A glutamate flanked by a serine and a glycine marks this site on a bacterial YbhB/YbcL family Raf kinase inhibitor-like protein. The site consists almost entirely of loops, and the binder is a helical minibinder of 67 residues. Structures and binding outcomes alike are computed, and none has been measured.

Target sequence: MKISSPAFKHGDRIPVKYTSDGENINPELIIESVPSGAKSLVLIVDDPDAPSGTWTHWILYDLPPDLTKIPENSSIGMQGVSTSNQIAYSGPCPPSYQKHRYFFRLFALDIKIGASEGFSRDQIEKKMLNHIIESTEIMGYFSRG

Starting binder sequence: QEEAREYARILRLLQQARDRGKLSPRQYEHYRYRFELLRSGPDEIPPSIARRIRERFRRELERILAQ

Folding the sequences together gives this model.
Amino acid sequence: MKISSPAFKHGDRIPVKYTSDGENINPELIIESVPSGAKSLVLIVDDPDAPSGTWTHWILYDLPPDLTKIPENSSIGMQGVSTSNQIAYSGPCPPSYQKHRYFFRLFALDIKIGASEGFSRDQIEKKMLNHIIESTEIMGYFSRG
Amino acid sequence: QEEAREYARILRLLQQARDRGKLSPRQYEHYRYRFELLRSGPDEIPPSIARRIRERFRRELERILAQ
């Protein structure tokens, strides 16, 4: 299984467009080679470099296992609640003079979670436990001024 | 009562979007599924989060109908 973006390569700077300093919308993500046993996908976007501990920027669950693309500025799947209490993508916003890594983590599950929107990361991770077939990720960094 | 009125409003907007050809049958089924899950599962998420999801759902449908 592979996740990529036409907007940035793994290890590259995330374009300002997809950050709080720009349009603050999700980049396009391309999904390939989802395992045949998958019943749903989960996407978690987080920053492990945040001073307060890992900061979750976006949670999607119950994505179709045959999905090949998450379009730019989209609201597909079920939206979870982020660390900033948002039910949508919230782009990179690191403190001034800090360079943070932003991981777009994709999980293939052998179940559907089957829940309404608004679940927290803890709730989603509890439901994912022992159901992850495969995972993959792409990372970009961002820094201000 | 206020919550039930909000769900009824969203359902009306969803049906109008379908009837006016603003949603394909597949798109309608997707929005209907999201709506039913939200209505049936409010105890598992905070009421303030559920209200924000309903408001976003309503605004999305209003935007679709305005196109």
């Amino acid at each position: 299984m592979k996740i990529s973006s036409p907007a940035f390569k793994h290890g590259d700077r995330i374009p300002v467009k997809y950050t709080s300093d720009g349009e603050n919308i999700n980049p396009e993500l391309i999904i390939e080679s989802v395992p045949s046993g998958a019943k749903s996908l989960v996407l978690i976007v987080d920053d492990p470099d945040a001073p307060s501990g890992t900061w979750t920027h976006w949670i999607l669950y119950d994505l179709p296992p045959d999905l090949t693309k998450i379009p730019e500025n989209s609201s597909i799947g079920m939206q979870g609640v982020s660390t900033s209490n948002q039910i949508a993508y919230s782009g990179p916003c690191p403190p001034s003079y800090q360079k943070h890594r932003y991981f777009f983590r994709l999980f293939a599950l052998d179940i559907k979670i089957g829940a309404s929107e608004g679940f927290s990361r803890d709730q989603i991770e509890k439901k994912m436990l022992n159901h992850i077939i495969e995972s993959t990720e792409i990372m970009g960094y961002f820094s201000r001024g | 009562q206020e919550e039930a009125r909000e769900y009824a409003r969203i359902l009306r907007l969803l049906q109008q979007a379908r009837d006016r050809g603003k949603l394909s049958p597949r798109q309608y089924e997707h929005y209907r599924y999201r709506f039913e899950l939200l209505r049936s599962g409010p105890d598992e998420i905070p009421p303030s989060i559920a209200r924000r999801i309903r408001e976003r759902f309503r605004r999305e449908l209003e935007r679709i109908l305005a196109q």

Each variant is built on and compared with the reference, the best design so far. Residues mentioned here belong to the binder up to position 60 and to the target from position 62 onward.

Per the model, asparagine in place of Leu37 probably impairs recognition of the target. Leucine, in the second helix, rests against target Ser116, and the variant has no reliable docking arrangement. A smaller, polar amide may fill this spot less well in the starting design.

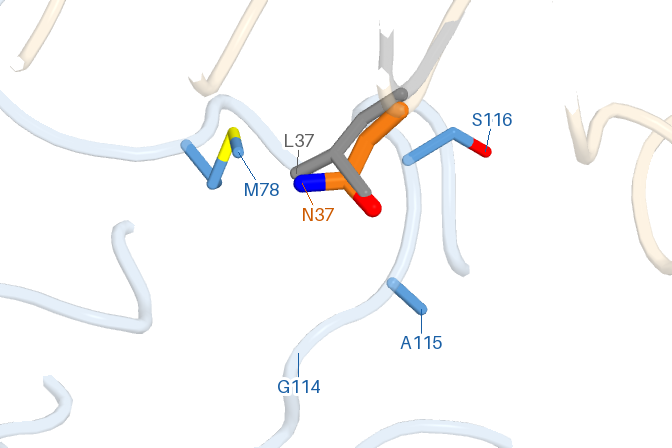
Asparagine in place of Leu37 near target Met78, Ala115 and Ser116, with the old side chain gray, the new one orange and target residues blue. The close-ups each come from a single predicted structure, whose polar contacts are dashed; a bond that most other predictions lack is treated as absent in the text.

Once tyrosine is introduced in place of Leu37, the binder is predicted to bind far more weakly. No credible complex emerges, perhaps because the ring is too bulky for the space beside Ser116.

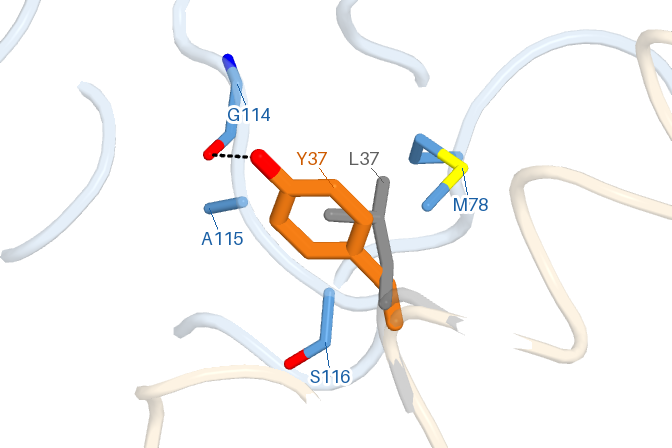
Tyrosine in place of Leu37 near target Met78, Ala115 and Ser116.

For histidine in place of Leu38 with asparagine in place of Ile49, predicted affinity is sharply down. Leu38 only grazes Ser116, while Ile49, in the third helix, lies lightly against Val81, Asn85, Ile87 and Gly118. The variant cannot be placed with confidence, and these faint contacts do not explain the size of the loss.

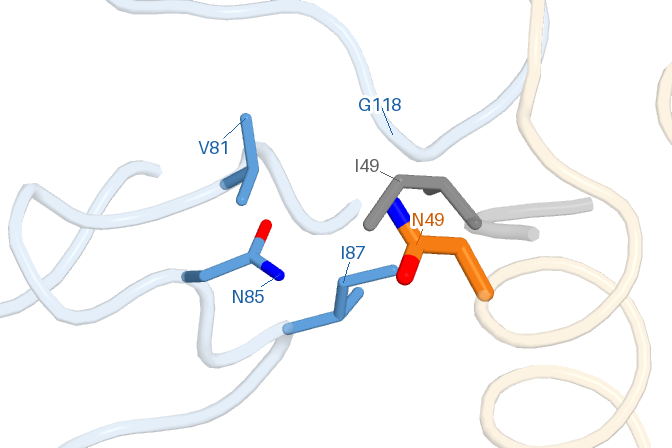
Asparagine in place of Ile49 near target Val81, Asn85, Ile87 and Gly118.

With glutamate in place of Arg34 and tyrosine in place of Glu44, modelled engagement wanes greatly. Arg34 lies against Met78 and forms a salt bridge with Glu117; Glu44 contacts Phe119 and hydrogen-bonds through its backbone to Gln123. The variant's placement is uncertain. Two facing carboxylates could repel, although the tyrosine may also contribute.

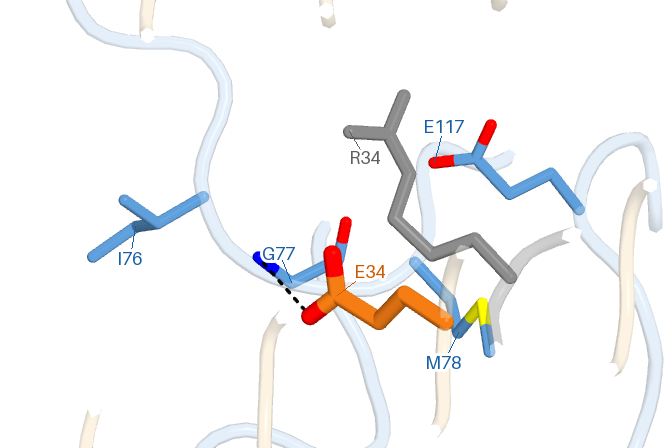
Glutamate in place of Arg34 near target Met78 and Glu117.

Adding glutamine in place of Leu38 and aspartate in place of Glu44 is expected to weaken binding. Aspartate keeps the charge but has less reach toward Phe119, and glutamine brings an amide near Ser116. Without a dependable bound structure, their effects cannot be separated.

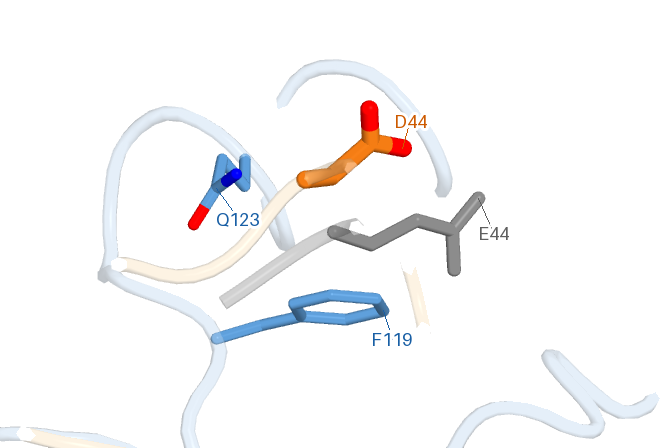
Aspartate in place of Glu44 near target Phe119 and Gln123.

According to the model, alanine in place of Ile53 probably impairs recognition severely. Isoleucine, in the third helix, nestles against Ile87 and Glu117, and the variant has no well-defined binding mode. A methyl group is presumably too small to cover this patch.

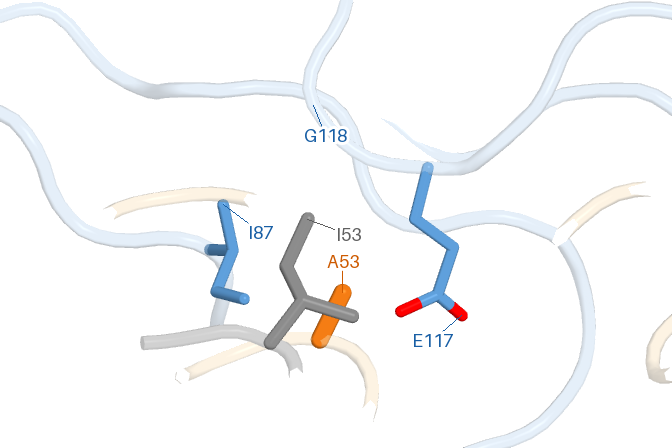
Alanine in place of Ile53 near target Ile87 and Glu117.

Once aspartate in place of Tyr33 and tyrosine in place of Leu38 are introduced, computed binding becomes much weaker. Docking is unresolved. Aspartate removes the ring that lies on Met78, while the new tyrosine may crowd the Ser116 loop; either could be responsible.

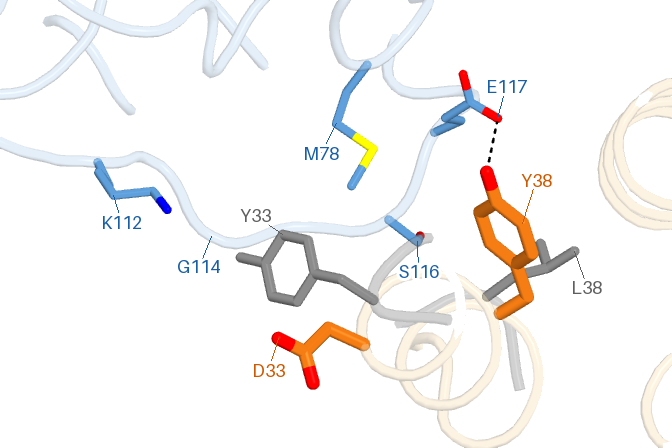
Aspartate in place of Tyr33 and tyrosine in place of Leu38 near target Met78, Ser116 and Glu117.

For asparagine in place of Leu38, predicted affinity is sharply up. Where leucine merely brushes Ser116, asparagine settles against Glu117 and hydrogen-bonds to both its side chain and its backbone. A short amide appears well matched to this loop's exposed polar groups. Tyr33 gains packing and a hydrogen bond with Asp62, and Leu37 shifts from Ser116 toward Met78, though Arg56 loses its bond to the Ile87 backbone. This variant becomes the reference.

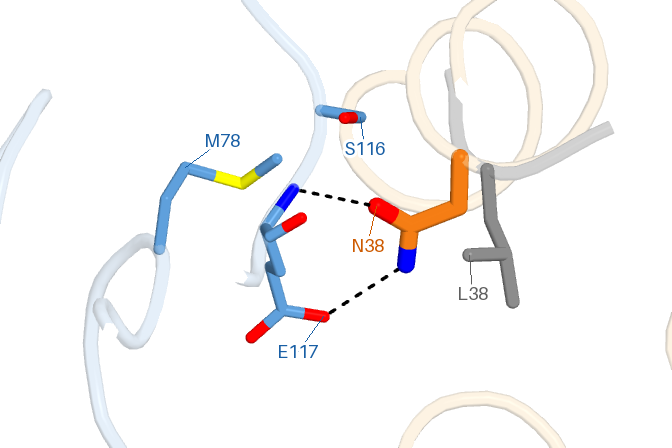
Asparagine in place of Leu38 near target Ser116 and Glu117.

With glutamate in place of Arg26, glutamine in place of His30 and valine in place of Arg34, modelled engagement falls steeply. The salt bridge from position 26 to Asp66 and the contact from position 30 to Gly77 disappear. Valine still touches Met78 and Glu117 but cannot form a salt bridge, and Tyr33 leaves Asp62. Losing positive charge opposite an acidic surface is a plausible cause.

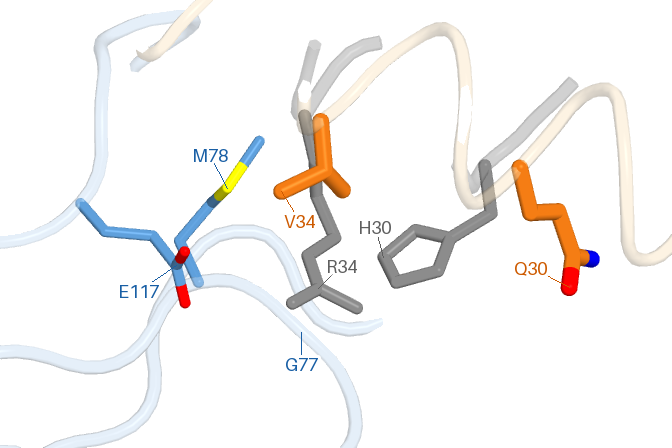
Valine in place of Arg34 and glutamine in place of His30 near target Gly77, Met78 and Glu117.

Adding glutamate in place of Arg34 and lysine in place of Glu60 should, by prediction, make binding much weaker. No trustworthy complex results. The first substitution again sets an acid opposite Glu117, but the second also reverses a charge, at the edge near Ser75, so neither is singled out.

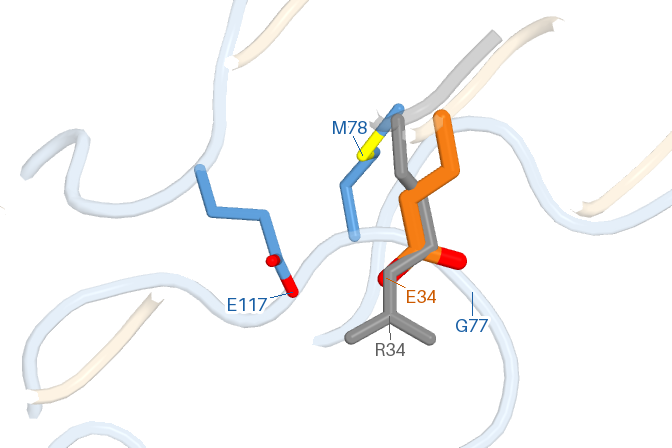
Glutamate in place of Arg34 near target Gly77, Met78 and Glu117.

In the model, valine in place of Leu37 with histidine in place of Asn38 probably impairs recognition greatly. Leu37 in the reference contacts Met78, Gly114 and Ala115, and Asn38 bonds to Glu117. The variant finds no convincing orientation, possibly because an imidazole cannot reproduce the amide's bonding geometry.

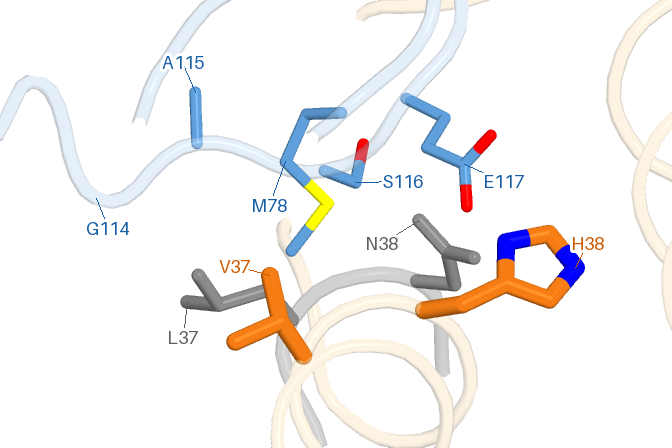
Valine in place of Leu37 and histidine in place of Asn38 near target Met78, Ala115 and Glu117.

Once methionine in place of Pro42 and arginine in place of Glu44 are introduced, predicted binding is about as tight as before. Position 42 loses a marginal contact with Ser116. Position 44 gives up its Phe119 contact and backbone bond, only skimming Gln123. These interactions appear dispensable here, and the reference stays.

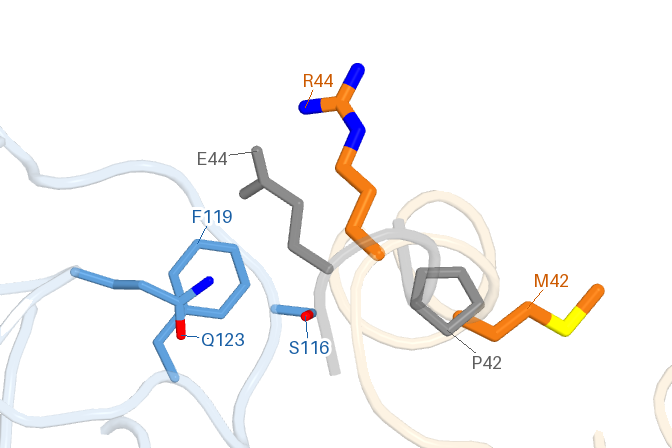
Methionine in place of Pro42 and arginine in place of Glu44 near target Ser116, Phe119 and Gln123.

For serine in place of Glu60, predicted affinity is down. Both side chains make only glancing contact with Ser75, and Arg34 even gains a hydrogen bond to the Ser75 backbone. The contacts do not account for the decline.

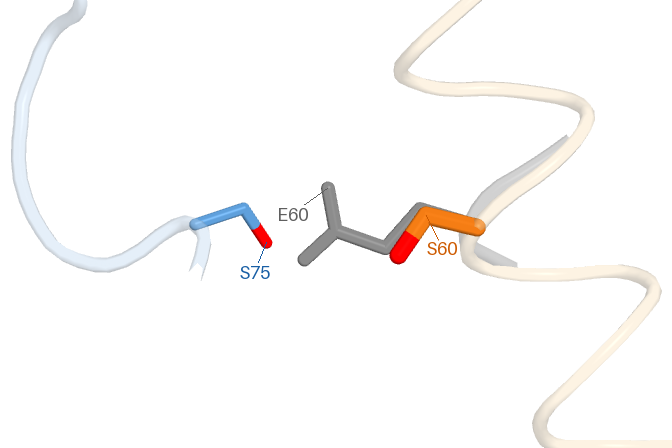
Serine in place of Glu60 near target Ser75.

With valines in place of Leu37 and Ile53, modelled engagement persists essentially unchanged. Val37 keeps Met78 and Ala115 but loses Gly114; Val53 keeps Glu117 but loses Ile87. New contacts may compensate, as Ile49 meets Gly118 and Arg56 regains the Ile87 backbone. The pair is not retained, but tolerance of Val37 points toward histidine as the likelier liability in the earlier pairing.

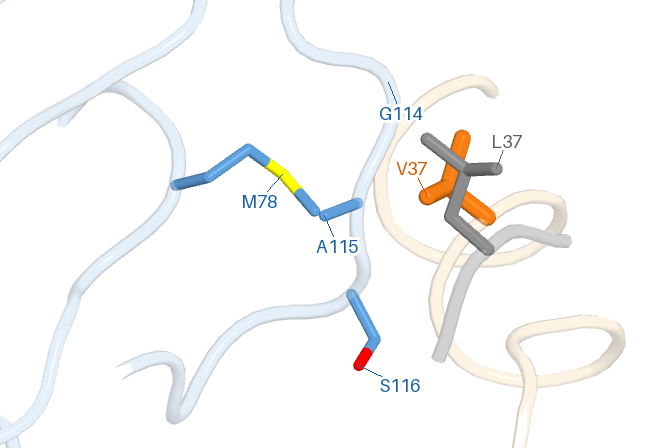
Valine in place of Leu37 near target Met78, Gly114 and Ala115.

Adding glutamine in place of Arg52 and serine in place of Phe57 is expected to tighten binding. Glutamine preserves the hydrogen bond to the Asn85 backbone, adds one to the Ile87 backbone and lies against Ile87, consistent with an amide suiting exposed peptide groups. Arg34 gains a bond to Ser75 and packing with Glu117, and Ile49 settles on Val81. Position 57 has no lasting target contact before or after, but may act indirectly. Both substitutions enter the reference.

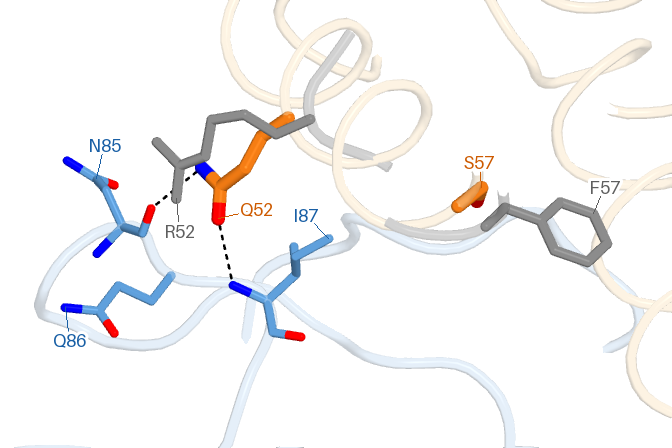
Glutamine in place of Arg52 and serine in place of Phe57, with target Asn85, Gln86 and Ile87.

Per the model, combining glutamate in place of Arg26, asparagine in place of Leu37 and alanine in place of Ile53 probably impairs recognition severely. The Asp66 salt bridge is lost, Asn37 retains only Ala115, and Ala53 scarcely reaches Ile87 and Glu117. Arg56 gains a bond to the Ile87 backbone, evidently too little to compensate. The result agrees with that for Ala53 alone, without isolating it.

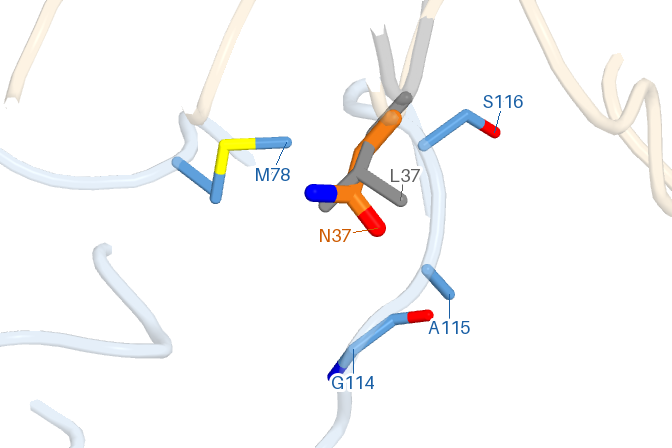
Asparagine in place of Leu37 near target Met78, Gly114 and Ala115.

Once lysine is introduced in place of Glu60, computed binding becomes far weaker. Glutamate hydrogen-bonds to Ser75 in the current reference, whereas lysine makes no stable target contact. The links from His30 to Ile76 and Ile49 to Val81 also go, as does the Tyr33 bond to Asp62, suggesting that this edge position helps seat the whole binder.

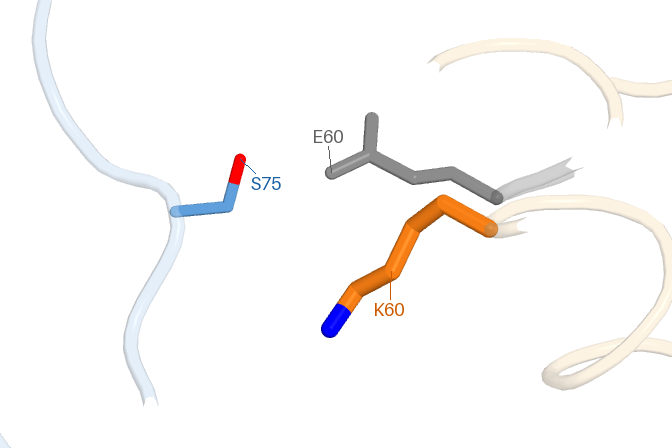
Lysine in place of Glu60 near target Ser75.

For glutamate in place of Arg9, asparagine in place of Leu37 and alanine in place of Pro42, predicted affinity is up. Position 9, in the first helix, has no persistent target contact either way. Asn37 keeps only Ala115, and Ala42 loses proline's contact with Phe119, but Asn38 gains a hydrogen bond to Ser116. That bond may help, though no single substitution can be credited. Asn37 is unfavorable in the starting design, so its effect may depend on its neighbors. All three join the reference.

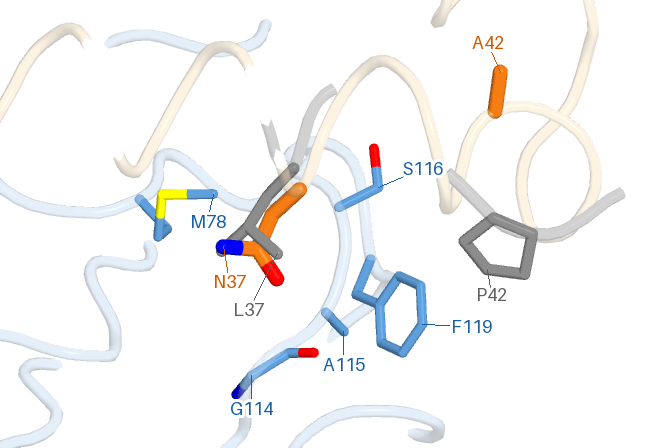
Asparagine in place of Leu37 and alanine in place of Pro42 near target Ala115, Ser116 and Phe119.

With glutamates in place of Gln15 and Ser40, modelled engagement remains about the same. Neither position holds a target contact before or after, which probably explains why the added charge matters little. The reference is kept.

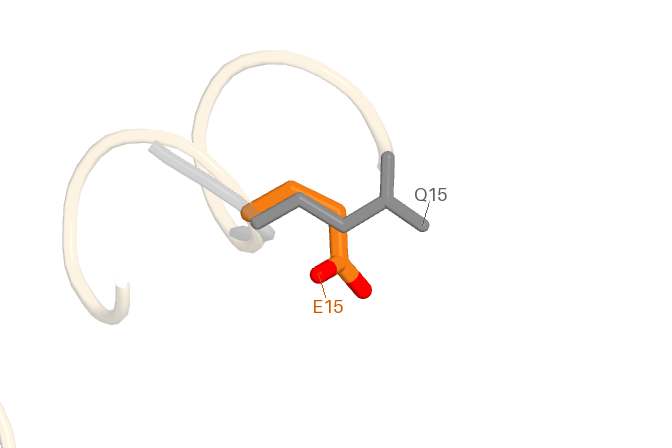
Glutamate in place of Gln15, with no target residue close enough to be drawn.

The best design overall carries Glu9, Asn37, Asn38, Ala42, Gln52 and Ser57. It is predicted to bind far better than the starting design, through a confidently modelled interface.

Final binder sequence: QEEAREYAEILRLLQQARDRGKLSPRQYEHYRYRFENNRSGADEIPPSIARQIRERSRRELERILAQ

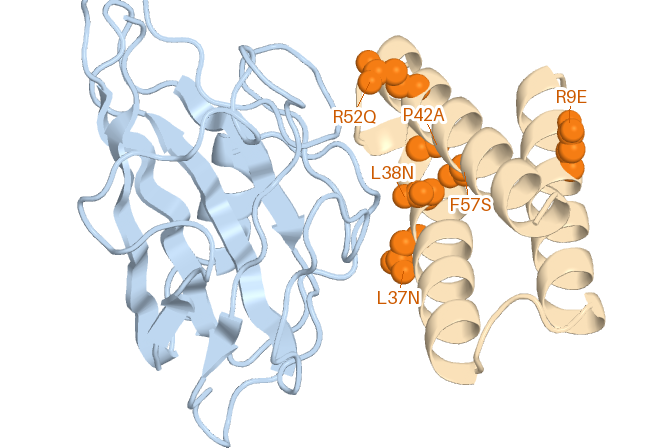
The final complex, with the target pale blue, the binder pale orange and side chains that differ from the start as orange spheres.

The predictions favor a binder that surrounds target Glu117 with complementary groups: a short amide at position 38, which also bonds to Ser116, arginines at 34 and 56, and a branched hydrophobic side chain at 53. Around this center, the favored design pairs Arg26 with Asp66, Tyr33 with Asp62 and Met78, Gln52 with Asn85 and Ile87, and Glu60 with Ser75. His30, Ile45 and Ile49 add packing, although none is varied alone. Positions 42 and 44 allow some latitude, and position 37 accepts valine or asparagine in certain combinations.

The predictions argue against tyrosine at 37, alanine at 53, and serine or especially lysine at 60. On the weaker evidence of combined substitutions, they also disfavor rings at 38 and acidic side chains at 26, 33 or 34, which face the target's own carboxylates.